# A minibinder against an Arthrobacter primase-associated domain

Let's begin with the surface our binder covers. One target helix offers a tyrosine, a glycine, a serine and leucines. On one side lies a loop bearing an arginine and a lysine, and on the other a second helix with an exposed aspartate. The target is a DNA primase/nucleoside triphosphatase C-terminal domain-containing protein from an unclassified Arthrobacter.

Here is the target: MSAPNHRQFLSECLERVPAKQPGLSDDELYGLYLSWCLLNARKPGPIASLWAAVRQEGYLQQHRGGRTEWPDLCMTGPAAVDYILASRPSLL

And here is our starting minibinder, 86 residues long: SEREELRELATKLEFLAEGDIGKSFVDFMKGRLIRVLREALKKGLAPDIAEEFLERAKAVDPKAEPEEIKNLIREYAASIRKRLAQ

Structure prediction before any mutation:
């Protein structure tokens, strides 16, 4: 449906970094995506389409404790700031 | 204009409610809705509506079913749309 939305999200909000633990979790990645959609007034696509777009870029995917992580991704940009603020209600 | 800001807000809320949300994400979405409502109050965007929904958003159990928070977001958007129709 909208590969341009996923490509724009990836380029604006994610940075490839040396792999580390803990990696970026699926929940953090999806929350960041929803934050980006909100800031840009974009309709979020299905979560499976987001995972497909991220896997297509060849990022490292890891499973720890029954959860998926992305060790070589770090969030960046205005959507990351918005996500962090939304995740810490005491800062509101 | 105020009407344009309200239209954009309603559209953003409608899109937000369409996210694929699991139970672990309910608390995050509650916090996000509260943040949106507080910004609307700060800007004076339909503050009577925003005050009602802020109290309702604060009451959402962070362990509630995802549809509870999604429906609340949709109701807020619908209230804005109703205001705009007048």
């Amino acid at each position: 449906m909208s590969a341009p939305n996923h490509r724009q999200f990836l380029s604006e909000c994610l940075e490839r970094v040396p792999a580390k633990q803990p990696g970026l979790s699926d929940d953090e990645l999806y929350g960041l995506y929803l934050s980006w959609c909100l800031l840009n007034a974009r309709k979020p696509g299905p979560i499976a389409s987001l995972w497909a777009a991220v896997r297509q870029e060849g990022y490292l995917q890891q499973h720890r404790g029954g959860r998926t992580e992305w060790p070589d991704l770090c969030m960046t940009g205005p959507a990351a700031v918005d996500y962090i603020l939304a995740s810490r209600p005491s800062l509101l | 204009s105020e009407r344009e800001e309200l239209r954009e807000l309603a559209t953003k809320l409608e899109f937000l409610a369409e996210g694929d949300i699991g139970k672990s994400f309910v608390d995050f979405m509650k916090g996000r809705l509260i943040r949106v409502l507080r910004e609307a109050l700060k800007k004076g965007l339909a503050p009577d509506i925003a005050e009602e929904f802020l109290e309702r958003a604060k009451a959402v159990d962070p362990k509630a079913e995802p549809e509870e928070i999604k429906n609340l977001i949709r109701e807020y958007a619908a209230s804005i749309r109703k205001r705009l129709a007048q």

Every structure and shift in binding I describe is a computer prediction, not an observation.

## R32A

Our first candidate is R32A, and the predicted call is far worse. Arg32, on the binder's second helix, hydrogen-bonds to target Ser35, lies against Leu38 and Ala86, and forms a salt bridge with Asp82. Alanine offers neither that reach nor that chemistry, and the variant has no reliable bound position.

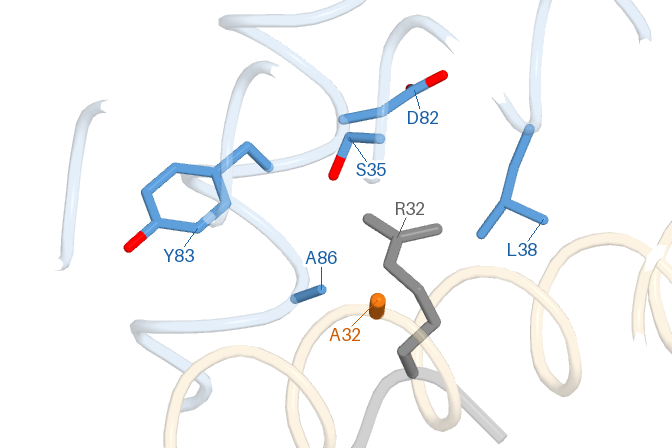
R32A beside target Ser35, Leu38 and Asp82, with the old side chain gray, the new one orange and target residues blue. In every panel, a dashed line is a polar contact in that particular model; the discussion ignores those that don't recur across predictions.

## F15E

Relative to the start, F15E makes the predicted interaction far weaker. Phe15, on the binder's first helix, rests on the target loop at Ala41, Arg42 and Lys43. With glutamate, no convincing complex emerges. I infer that this loop, despite its positive charges, favors a broad nonpolar partner here.

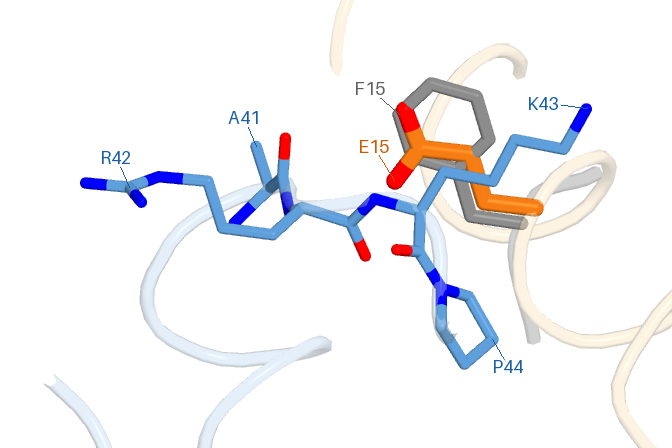
F15E laid onto the starting pose, near target Ala41, Arg42 and Lys43.

## F25M

The F25M change greatly enhances predicted affinity. On the binder's second helix, both side chains touch target Asp27 and Tyr30. Elsewhere, binder Asp20 gains packing against target Tyr30 and binder Arg35 against target Ala86, while Arg32 loses its packing with target Ser35. Perhaps flexible methionine lets the helix settle better than a rigid ring does. We carry F25M forward.

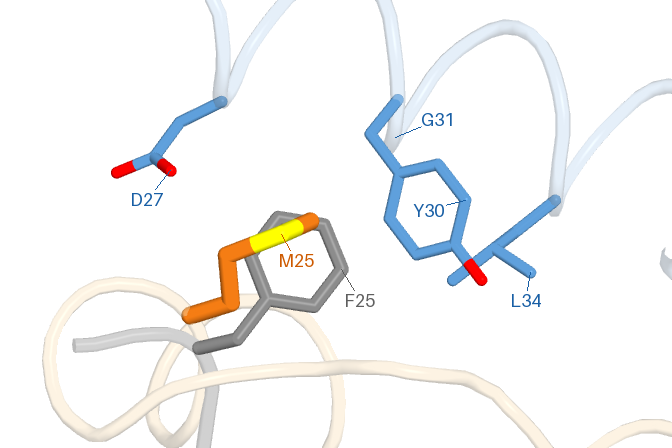
F25M beside target Asp27 and Tyr30.

## R32L

Candidate R32L, modelled against the target, shows essentially no change in affinity. Leucine gives up arginine's polar bonds to target Ser35 and Asp82 but still meets Leu38 and Ala86. Set beside alanine's result, this suggests that nonpolar bulk can do much of the job.

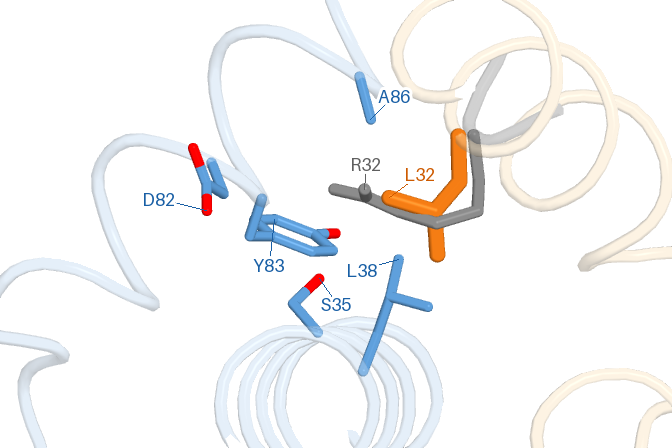
R32L among target Ser35, Leu38, Asp82 and Ala86.

## R32E

For R32E, the computed verdict is far worse. We lose any trustworthy placement of the binder. Where arginine pairs with target Asp82, glutamate would bring a like charge, and it probably covers target Leu38 less well than leucine or arginine.

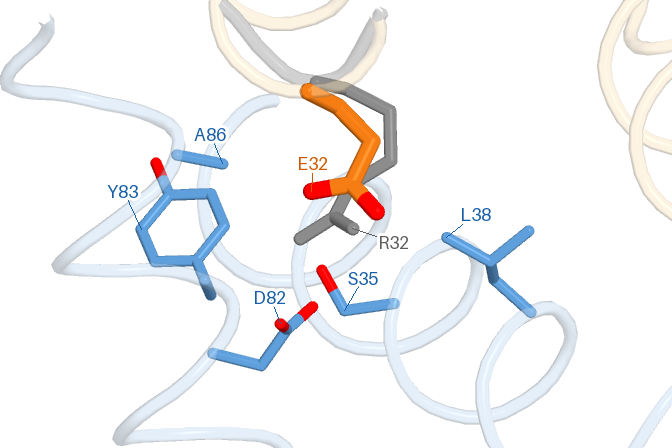
R32E laid onto the earlier pose, near target Leu38 and Asp82.

## R38N

Relative to the best design so far, R38N leaves the predicted interaction about as strong. Binder Arg38, on the second helix, bonds to the backbone of target Leu92 in the starting design but has no lasting contact after F25M. Asparagine only grazes Leu92, so little seems at stake, even though binder Glu39 now approaches the like-charged target Asp82. We keep arginine.

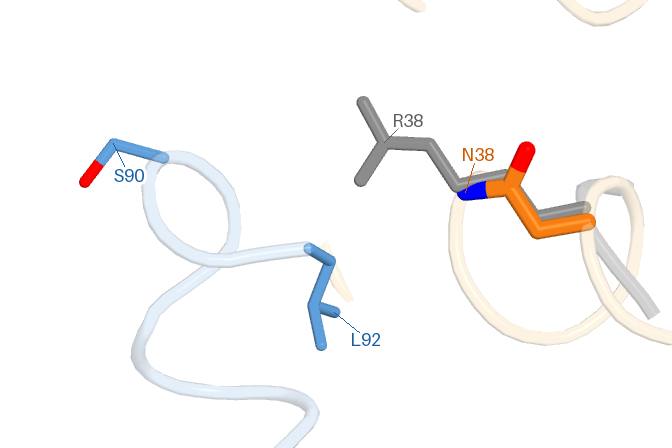
R38N near target Ser90 and Leu92.

## G19I

The G19I change sharply reduces predicted affinity. Gly19 sits in the loop between the binder's first two helices, just brushing target Tyr30, Leu34 and Pro44. With isoleucine, the binder cannot be placed with confidence. There may be no room for a side chain, or the turn may need glycine's backbone freedom.

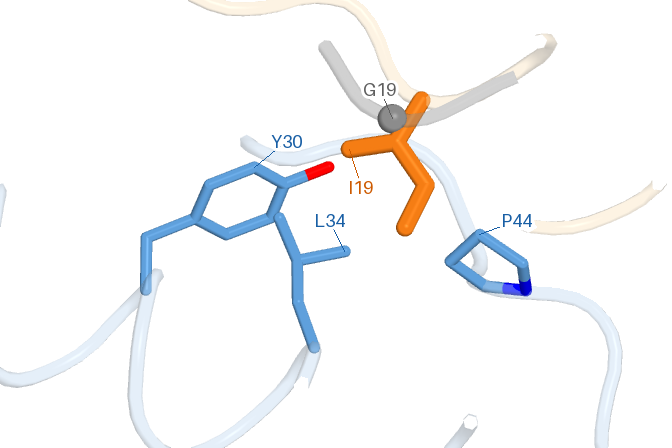
G19I laid onto the earlier pose, beside target Tyr30, Leu34 and Pro44.

## R38K

Candidate R38K comes out with about the same computed affinity. Lysine keeps the charge and skims target Leu92, where arginine has no steady partner. Binder Arg32 meanwhile trades a bond to the backbone of target Asp82 for packing against Ser35. Position 38 looks peripheral, and arginine stays.

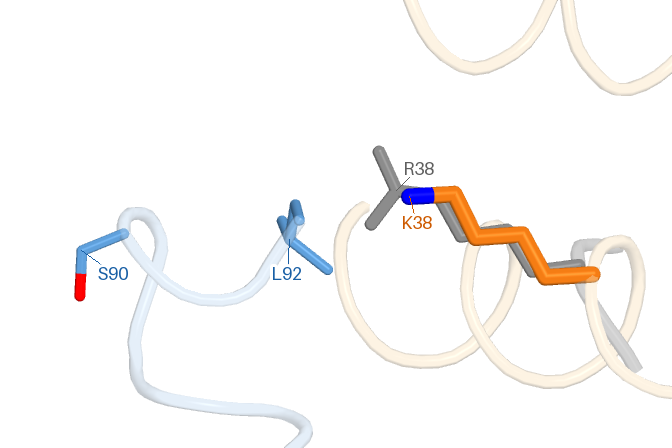
R38K near target Ser90 and Leu92.

## F15E on the F25M design

Now take F15E with Met25 in place: the prediction is far worse. This time we have a complex to inspect. Glutamate keeps contact with target Lys43 but loses Ala41 and Arg42. Binder Lys12 also leaves target Ala41, and binder Arg32 loses its bond to the Asp82 backbone. That supports the idea that the ring's coverage matters more than an opposite charge.

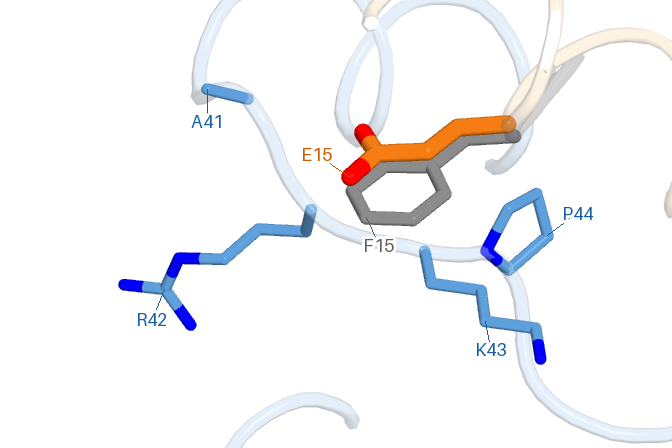
F15E beside target Ala41, Arg42 and Lys43.

## F28W

Against the best design so far, F28W makes modelled binding neither stronger nor weaker. Phe28, on the binder's second helix, contacts target Gly31, Leu34, Tyr83 and Ala86. Tryptophan adds Ser87, and binder Phe15 reaches target Pro44, but Arg32 loses hydrogen bonds to target Ser35 and the Asp82 backbone. Gains and losses may cancel, and the change is not kept.

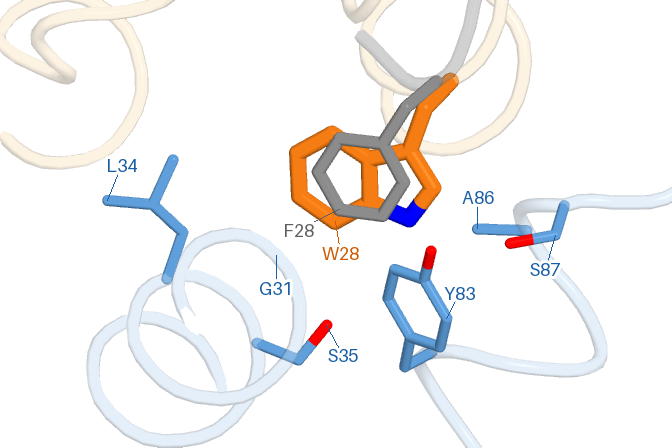
F28W among target Gly31, Leu34, Tyr83, Ala86 and Ser87.

## G31N

The G31N change is roughly neutral for predicted affinity. The binder's own Gly31, on its second helix, hardly reaches target Ala86. Asparagine hydrogen-bonds to that residue's backbone and lies against it and Pro89, while binder Arg32 regains packing with target Ser35. These additions bring no evident benefit, so glycine stays.

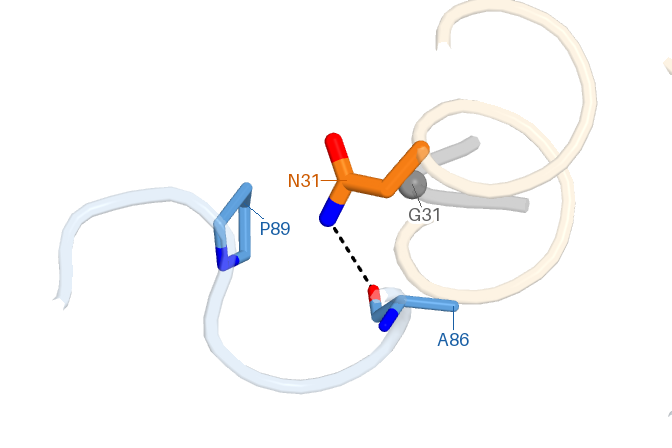
G31N beside target Ala86 and Pro89.

## G31L

Candidate G31L gives no real shift in expected affinity. Leucine reaches target Pro89 in place of glycine's faint touch on Ala86, and binder Arg32 loses its own contact with Ala86. This edge seems to tolerate both polar and greasy side chains without rewarding either. Again we keep glycine.

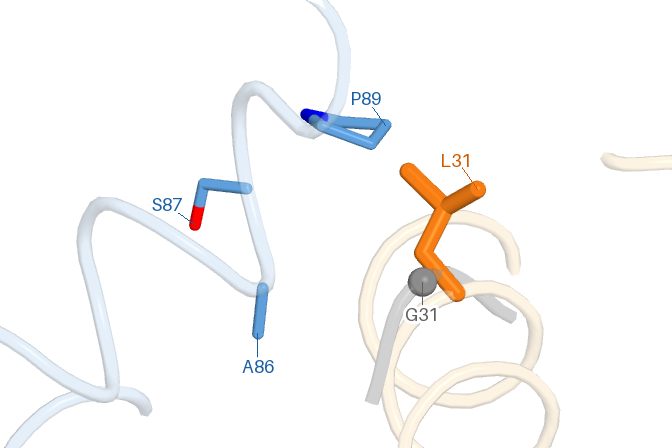
G31L near target Ala86, Ser87 and Pro89.

## D20F

For D20F, the predicted call is far worse. Asp20, in the binder's loop, makes a backbone hydrogen bond to target Tyr30 and nestles against Tyr30 and Ile47. Phenylalanine preserves the Tyr30 contacts but loses Ile47. Aspartate often suits the exposed backbone at the start of a helix, which may be why a bulky ring cannot replace it beside Ile47.

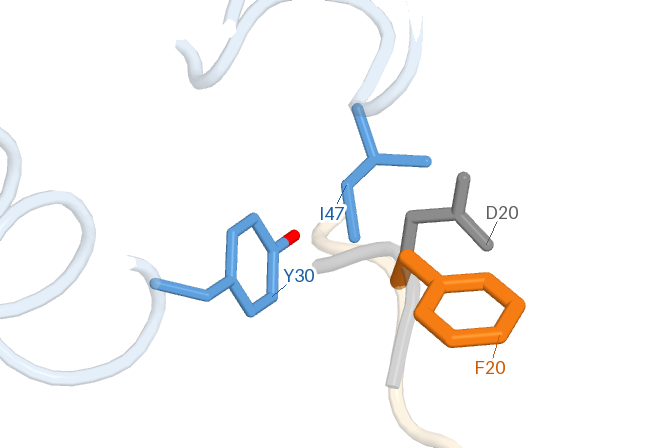
D20F beside target Tyr30 and Ile47.

## E8Q

Compared with the best design so far, E8Q leaves computed binding much as it is. Glu8, on the binder's first helix, only skirts target Ala41, and glutamine has no persistent contact. The charge seems unimportant this far out, and we leave it alone.

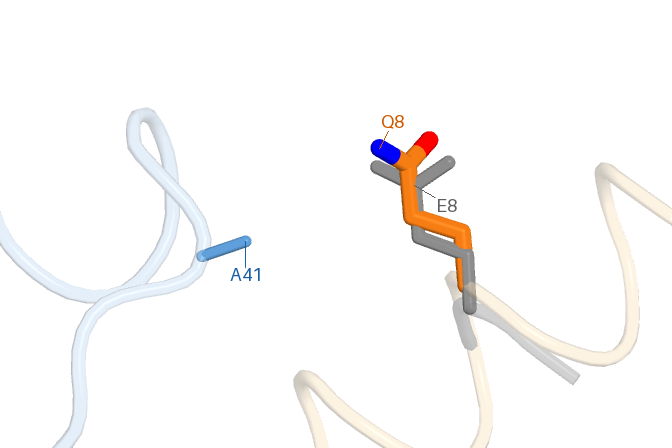
E8Q near target Ala41.

## G19F

The G19F change greatly lowers predicted affinity. Glycine's light contacts with target Tyr30, Leu34 and Pro44 give way to no dependable complex at all. A ring fares like branched isoleucine, consistent with either tight space or a turn that needs glycine.

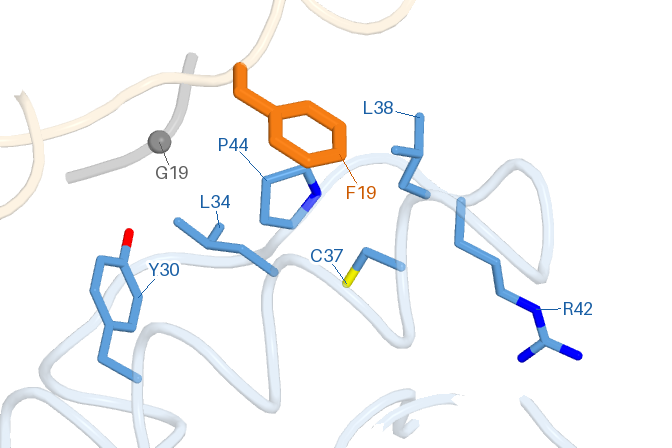
G19F among target Tyr30, Leu34, Leu38 and Pro44.

## F28A

Candidate F28A, modelled against the target, shows a gain in affinity. Alanine gives up the ring's packing against target Gly31, Leu34, Tyr83 and Ala86, and only brushes Tyr83, Ala86 and Ser87. Binder Arg32 leaves target Asp82 and Ala86 and bonds to the backbone of target Gly31, while binder Val36 meets target Leu38. Removing bulk may let the helix reseat, though the contacts alone don't explain the gain. We keep F28A.

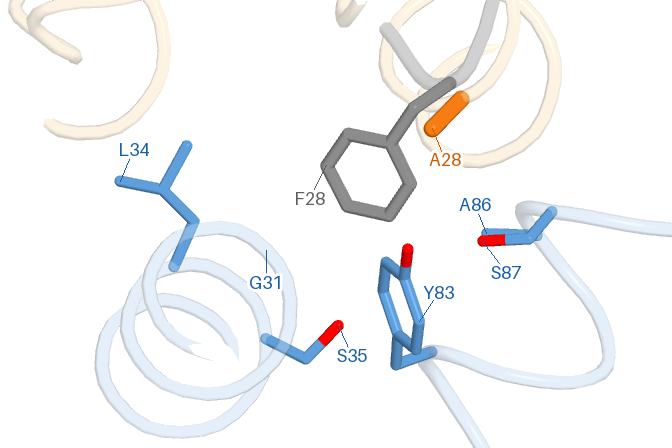
F28A among target Gly31, Tyr83, Ala86 and Ser87.

## F25M+F28A

The best design overall is F25M+F28A, predicted to bind far better than the start, with a confidently modelled interface.

Here is its sequence: SEREELRELATKLEFLAEGDIGKSMVDAMKGRLIRVLREALKKGLAPDIAEEFLERAKAVDPKAEPEEIKNLIREYAASIRKRLAQ

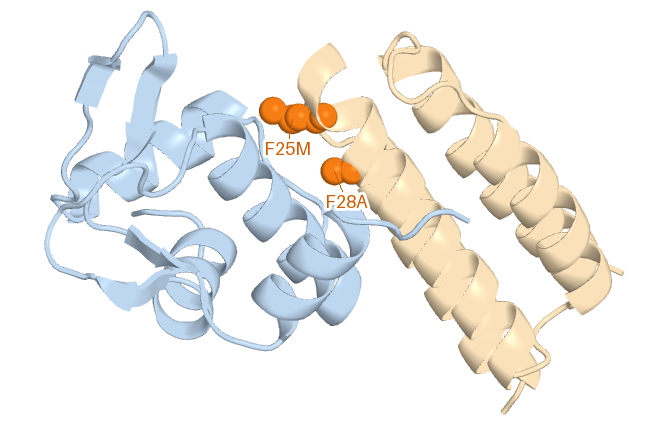
The whole complex, with the target pale blue, the binder pale orange and the F25M+F28A side chains as orange spheres.

So what does this target want? The predictions favor a broad nonpolar ring at binder position 15 against the target loop, glycine at 19, and aspartate at 20 beside target Tyr30 and Ile47. They prefer methionine to phenylalanine at 25, and alanine to either aromatic tried at 28. At 32 they favor a side chain that covers target Leu38, with arginine and leucine comparable, at least while Phe28 is present.

The final model also pairs binder Glu18 with target Lys43, binder Arg35 with target Asp82, and binder Ser24 with target Asp27, though no candidate tests these. Binder positions 8, 31 and 38 tolerate the changes tried. What the predictions tell us to avoid is glutamate at 15 or 32, alanine at 32, and bulky side chains at 19 or 20.